Sequence changes in a nanobody against TsaE

The target is the tRNA threonylcarbamoyladenosine biosynthesis protein TsaE from Bacteroidota.

Target sequence: MLIKGDSLNDLPKVASDIIAFAEGENIWILQGEMGAGKTTLTKALGKQLGVLDTVQSPTFSIVNEYLTQNGDTVFHFDFYRIEDPEEAMAIGVDEYFYSGNLCIIEWPERIGGLIPEKFLKIEIENLEGEQRNYKLSKHG

Starting nanobody, numbered sequentially along the chain: QLQLVESGGGLVQAGGSLRLSCTASGSYSNIGWFRQGPGKEREFVAVIVVGIGKAYYVDSVKGRFTISRDNAKNTLYLQMNSLKSEDTAVYYCAAKASGRGSDRYWGKGTRVTVSS

Predicted complex (target, then binder):
Amino acid sequence: MLIKGDSLNDLPKVASDIIAFAEGENIWILQGEMGAGKTTLTKALGKQLGVLDTVQSPTFSIVNEYLTQNGDTVFHFDFYRIEDPEEAMAIGVDEYFYSGNLCIIEWPERIGGLIPEKFLKIEIENLEGEQRNYKLSKHG
Amino acid sequence: QLQLVESGGGLVQAGGSLRLSCTASGSYSNIGWFRQGPGKEREFVAVIVVGIGKAYYVDSVKGRFTISRDNAKNTLYLQMNSLKSEDTAVYYCAAKASGRGSDRYWGKGTRVTVSS
């Protein structure tokens, strides 16, 4: 599925369309170049999901844990600074990934084989200015 | 099918404590507590995510309420300390049988009244 965003003002609609396409998928991986807007999209997704706190990048603490107003939990991972996949193993990512709760994962390539086989892939393609293409596919 | 039975509600003075119980018949991924105060909508209180064993709380109860689970009895507890009149509500146990997108199952509720 391809979603087009002309500006940041489109992010609420983009997030809504992503959530609808995802259905019950628990593992969402975000791919794109640095500066593509992965964290910005994650913030928009958090708002649409009803997250109570402002979503921020967990750059220093690999994972941030958020509560939604409906009592659901959302786990946001940023593996950008991972030097060794064993750091991810040390925090017990398997317990998060297989918990049945939503995991939004930036830089999934840094942990390769630790990503579950079933996931939603969200590819962010930079265009001019704030324009983005969002390519959605389900795997597994 | 998942069934939930609450108990432990009652009348308590402000500043007091009360412990709620919820016995579950079946498996779940998340289990927790909601409450509905007089004339208010039902609101989230606390939840345990079974897979990671972590508890999450709404800000208004942090430091006062503790959610815990006895796996052997398949029983969830809510320890409520330093109770306030604003905590007066019917408390509902609620759980999801599977992960995201599954229906939430509800108990019948147990009443908690906090008197001034």

Every structure and binding outcome here comes from computation, and none is measured.

Step 1, Lys54→His/Tyr56→Ala, ranks far worse than the start. Binder Lys54 forms a salt bridge with target Glu65 and a hydrogen bond to target Tyr96, while binder Tyr56 hydrogen-bonds to the same glutamate and lies against target Leu67 and Thr73. The variant cannot be placed reliably, probably because a mostly neutral histidine and a small alanine leave this patch poorly matched.

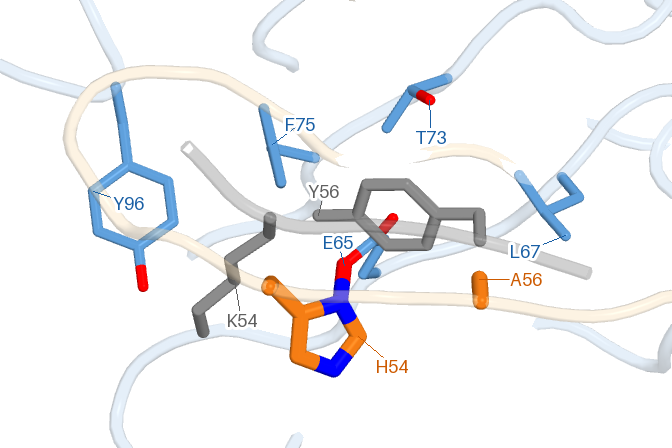
Lys54→His/Tyr56→Ala near target Glu65, Leu67 and Tyr96, with old side chains gray, new ones orange and target residues blue. Each close-up shows one of several predicted models, with close polar atoms joined by dashes; some don't hold up in repeat predictions, and the text doesn't count them.

In step 2, Lys54→Ile alone weakens predicted binding, and the binding mode is again uncertain. Isoleucine offers target Glu65 and Tyr96 neither a charge nor a side-chain hydrogen bond, which suggests that lysine's amino group matters here.

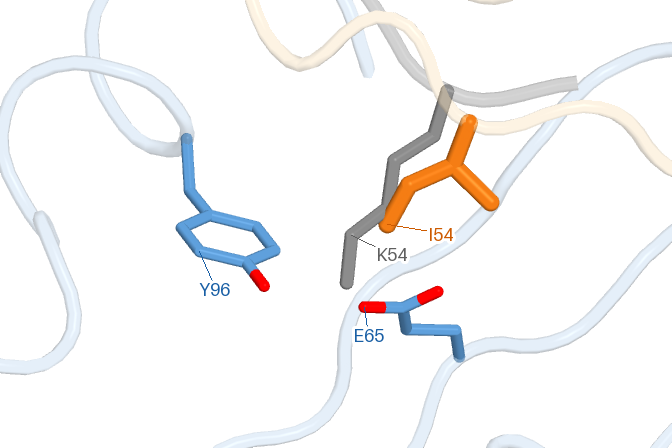
Lys54→Ile with target Glu65 and Tyr96.

Lys96→His/Arg104→Asn, step 3, ranks much worse and yields no dependable complex. Both original residues form salt bridges with target Asp72, and the arginine also hydrogen-bonds to the backbone of target Asn70. Removing positive charge around the aspartate is the likely cost, though the changes cannot be judged separately.

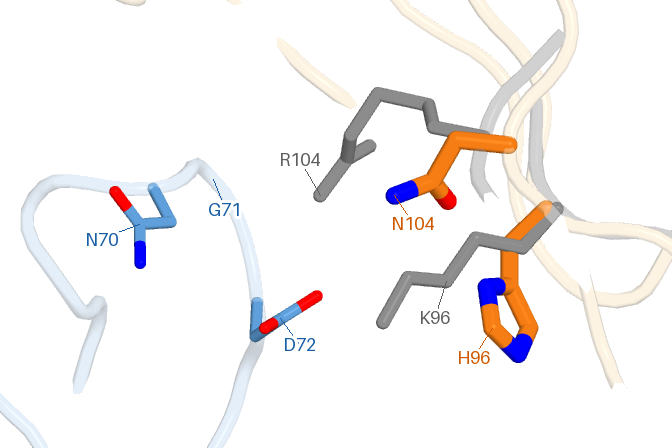
Lys96→His/Arg104→Asn overlaid on the parent pose, with target Asn70, Gly71 and Asp72.

With Val49→Thr in step 4, predicted binding is weaker. The valine rests against target Thr73, whereas the variant has no trustworthy placement. Threonine has nearly the same shape, so the site seems to prefer a methyl group to a hydroxyl.

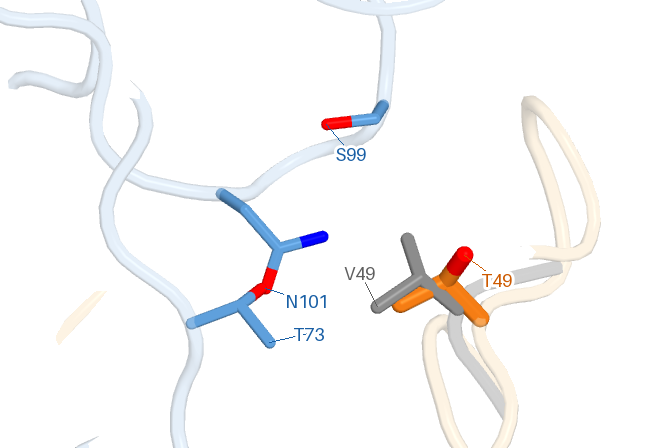
Val49→Thr overlaid on the parent pose, with target Thr73, Ser99 and Asn101.

Step 5 makes Ile52→Tyr/Arg100→Glu and ranks far worse, leaving the pose unresolved. Binder Ile52 sits against target Phe75, Glu95 and Tyr96, and binder Arg100 hydrogen-bonds to the backbone of target Glu23 and Glu25. Tyrosine may crowd the first site, and glutamate may be repelled by the acidic loop at the second.

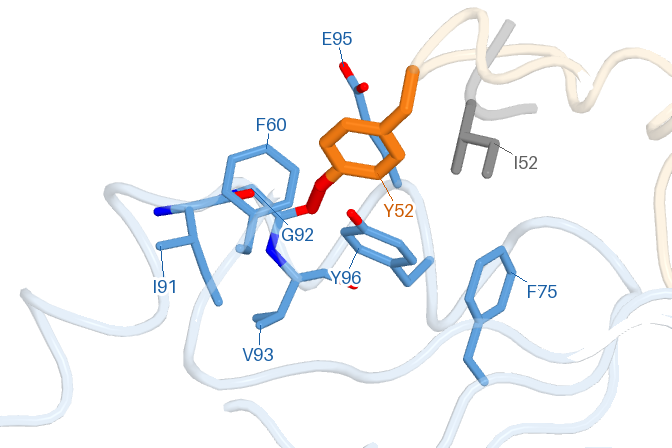
Ile52→Tyr with target Phe75, Glu95 and Tyr96.

Step 6, Arg100→Trp, ranks better and becomes the parent sequence. Tryptophan gives up arginine's bonds to target Glu23 and Glu25 but keeps the backbone hydrogen bond with target Gly100 and the contact with target Leu102. It adds packing against target Asn26, Leu49 and Asp72, so a broad ring appears to suit this partly hydrophobic surface. Binder Arg104 also gains a hydrogen bond to the backbone of target Gly71.

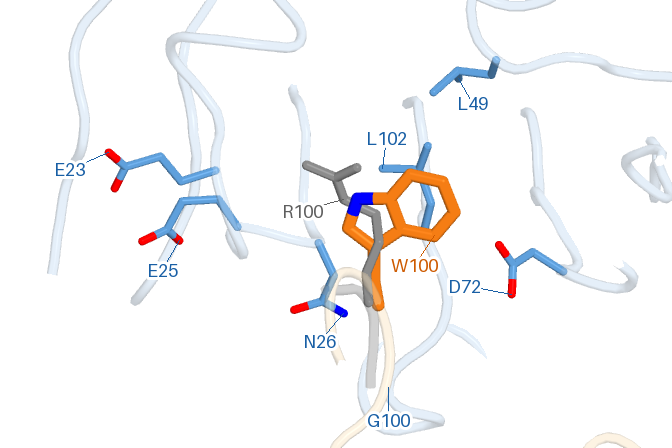
Arg100→Trp with target Asn26, Leu49, Asp72 and Leu102.

Tyr56→Arg/Arg104→Pro weakens predicted binding in step 7. Binder Arg56 finds a salt bridge with target Asp53 but abandons the tyrosine's contacts with target Glu65, Leu67 and Thr73. Proline only grazes target Asn70, losing the bonds to the target's Asn70–Asp72 stretch, and binder Phe34 and Phe44 lose packing there too. The new contacts apparently cannot repay these losses.

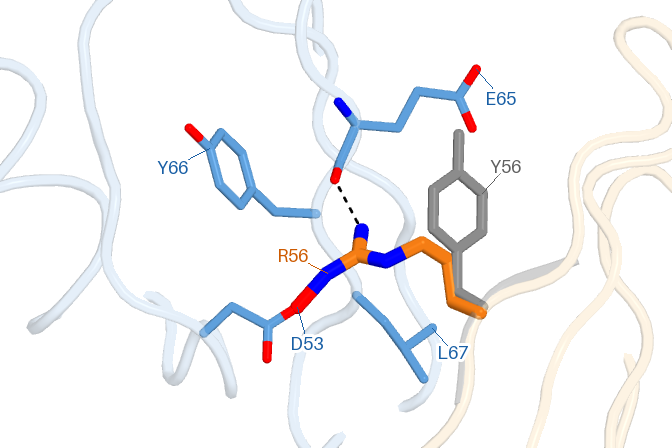
Tyr56→Arg with the parent binder overlaid on the new pose, near target Asp53, Glu65 and Leu67.

Step 8 brings Ser29→Asn/Gly53→Asp, and predicted binding is stronger, so both changes carry forward. Serine hardly reaches target Ser99, while the longer asparagine hydrogen-bonds to its backbone. Binder position 53 has no consistent target contact before or after. The new bond is a plausible explanation, but neither change is tested alone.

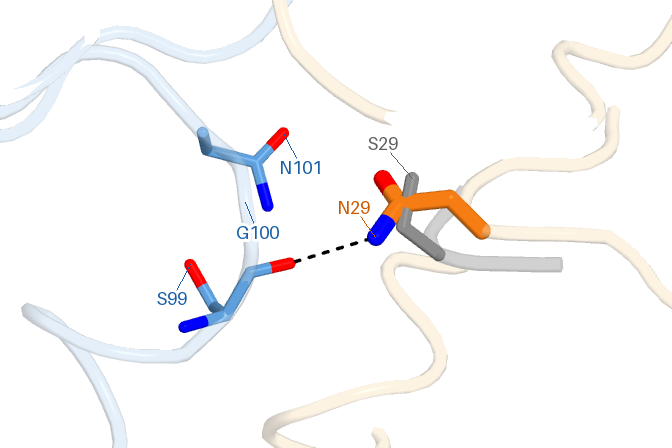
Ser29→Asn with target Ser99, Gly100 and Asn101.

In step 9, Asn30→Ser/Gly99→Leu ranks worse than this parent sequence. The shorter serine loses the hydrogen bond to target Asn101. Leucine adds packing against target Gly100, while binder Trp100 trades target Asn26 for Trp28. Either the missing bond or the loss of glycine's flexibility could be responsible.

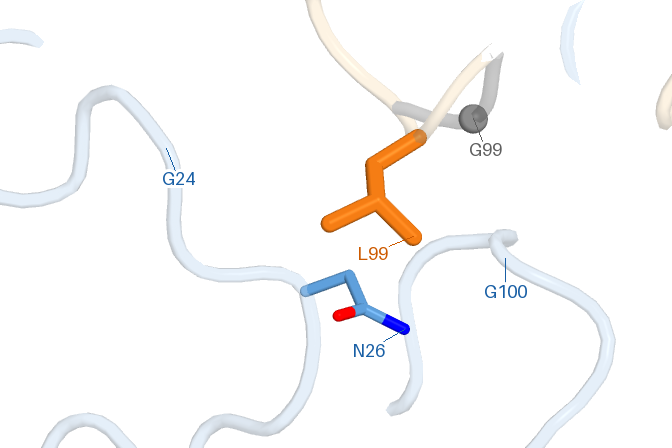
Gly99→Leu with target Gly24, Asn26 and Gly100.

Ile52→Val/Trp100→Phe, step 10, gives weaker predicted binding. Valine still meets target Phe75 and Tyr96 but no longer reaches Glu95. Phenylalanine keeps most of tryptophan's neighbors, exchanging target Asp72 for Trp28. Both replacements are smaller and may fill their sites less completely.

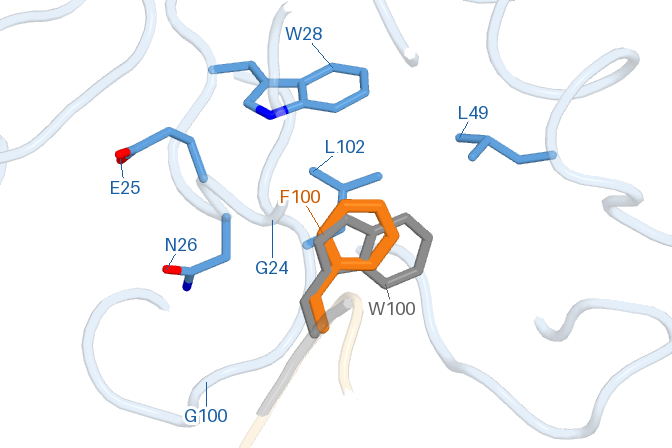
Trp100→Phe with target Asn26, Trp28, Leu49 and Leu102.

Step 11 is Val49→His/Trp100→Arg, which ranks far worse, with no convincing bound arrangement. It puts a larger, polar ring where valine met target Thr73 and removes the tryptophan from target Leu49 and Leu102. The start holds a defined interface with Arg100, so the histidine probably adds to the damage.

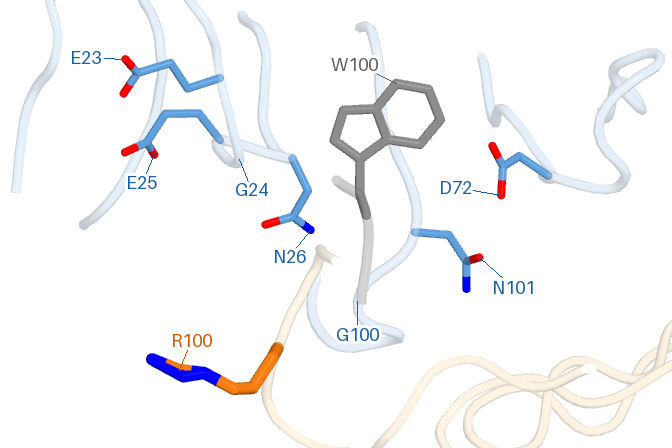
Trp100→Arg overlaid on the parent pose, with target Glu23, Glu25, Asn26 and Asp72.

With Ile52→Phe/Gly99→Thr in step 12, predicted binding is much weaker. Phenylalanine touches target Phe75, Glu95 and Tyr96 just as isoleucine does, and threonine adds packing against target Gly100. The contacts do not explain the drop.

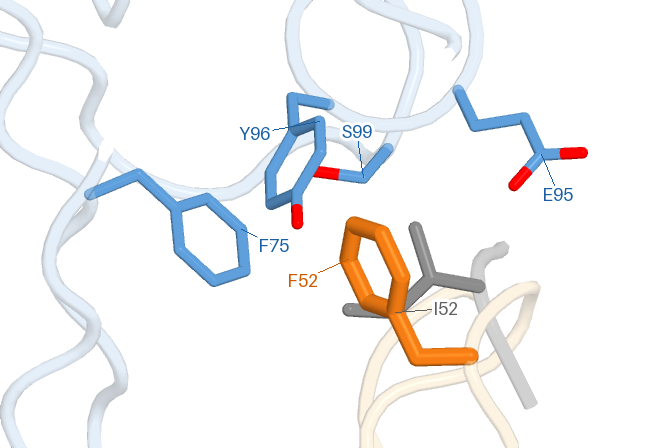
Ile52→Phe with target Phe75, Glu95 and Tyr96.

Val47→Phe/Tyr56→Ser ranks far worse in step 13, and the binder's position becomes uncertain. Serine is probably too short to replace tyrosine across target Glu65, Leu67 and Thr73. Binder Val47 only brushes target Leu67, Gly71 and Thr73, but that need not mean there is room for a ring.

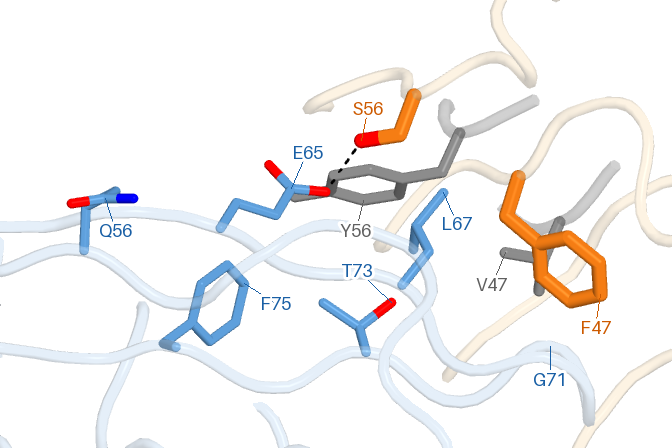
Val47→Phe/Tyr56→Ser with target Glu65, Leu67, Gly71 and Thr73.

Step 14, Gly101→Asp, leaves the ranking about level and is not kept. Aspartate contacts target Gly24, where glycine had no regular partner, and binder Trp100 gains hydrogen bonds to the backbone of target Gly24 and Glu25. These gains may be offset by binder Asn30 losing its bond to target Asn101 and the tryptophan leaving target Asp72.

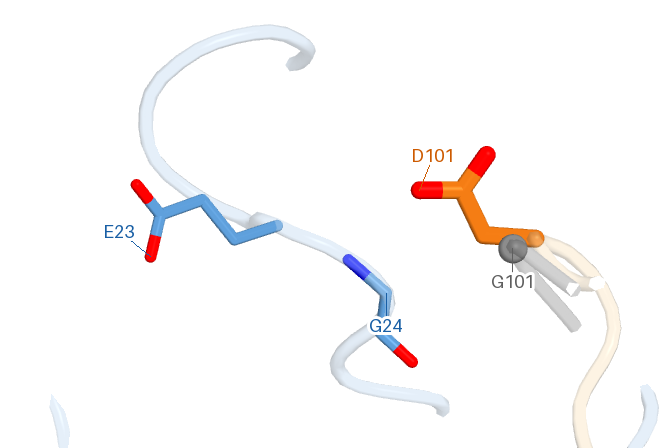
Gly101→Asp with target Glu23 and Gly24.

In step 15, Ser98→Gly/Gly101→Asp ranks far better and becomes the parent sequence. Aspartate again meets target Gly24, while the new glycine only skims target Gly100. Binder Trp100 gains hydrogen bonds with target Glu25 and Asn26, and binder Val49 reaches target Phe75. The tryptophan's contact with target Asp72 goes, as does binder Asn29's bond to target Ser99. Comparison with step 14 points to Ser98→Gly, perhaps because glycine lets the loop settle more closely, although it may need the aspartate alongside it.

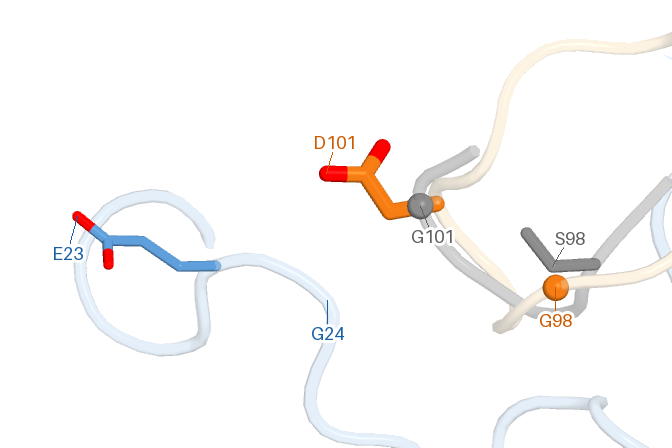
Ser98→Gly/Gly101→Asp with target Glu23 and Gly24.

Asn29→Ser/Gly99→Ala, step 16, makes predicted binding far weaker. Binder position 29 has only glancing contacts either way. Alanine touches target Gly24, but binder Trp100 loses its backbone hydrogen bonds to target Asn26 and Gly100, and binder Asn30 loses its bond to target Asn101. Even an added methyl group may distort this loop, though the change is not isolated.

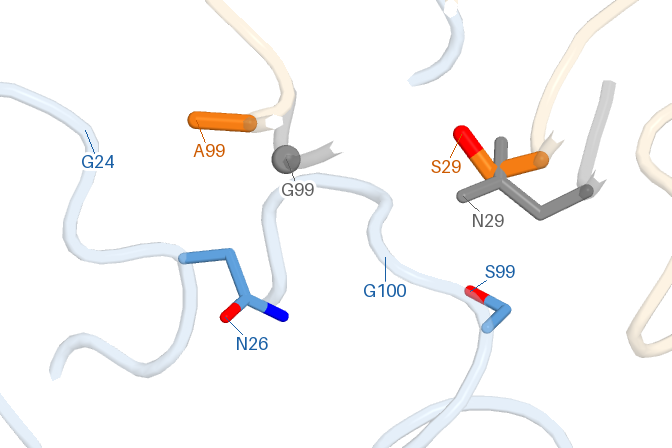
Asn29→Ser/Gly99→Ala with target Gly24, Asn26, Ser99 and Gly100.

The best design overall comes from step 15. It carries Ser29→Asn/Gly53→Asp/Ser98→Gly/Arg100→Trp/Gly101→Asp, ranks far better than the start and has a confidently predicted interface.

Final sequence: QLQLVESGGGLVQAGGSLRLSCTASGSYNNIGWFRQGPGKEREFVAVIVVGIDKAYYVDSVKGRFTISRDNAKNTLYLQMNSLKSEDTAVYYCAAKAGGWDSDRYWGKGTRVTVSS

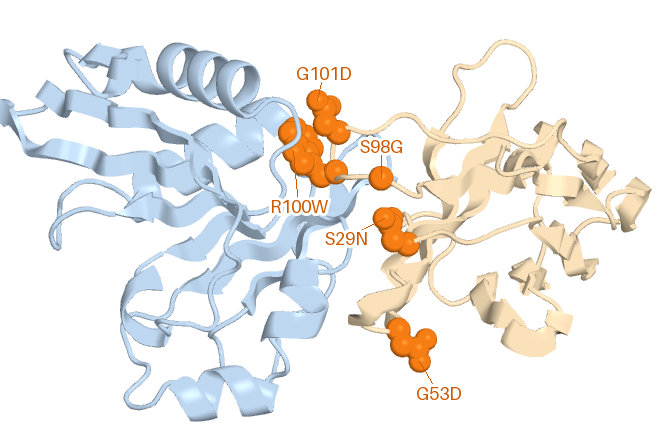
The whole final complex, with the target pale blue, the binder pale orange and side chains that differ from the start as orange spheres.

Against this target, the predictions favor positive charge facing the acidic strand residues: binder Lys54 at target Glu65, and binder Lys96 and Arg104 at target Asp72. Nearby, they favor binder Tyr56, which both packs and hydrogen-bonds, and the aliphatic binder residues Val49 and Ile52 over target Thr73, Phe75 and Tyr96. Binder Asn30 supplies an amide for target Asn101. Binder Phe34 and Phe44, which are never varied, cover target Leu67, Asn70 and Gly71.

At binder position 100, the predictions prefer a large aromatic side chain, tryptophan, against target Leu49 and Leu102, set in a loop with binder Gly98, Gly99 and Asp101. They disfavor removing the lysine at binder position 54 or making position 49 polar. Variants that remove the charges facing target Asp72, resize binder Ile52, or replace binder Tyr56 or Gly99 also all rank worse, though that evidence comes only from paired changes.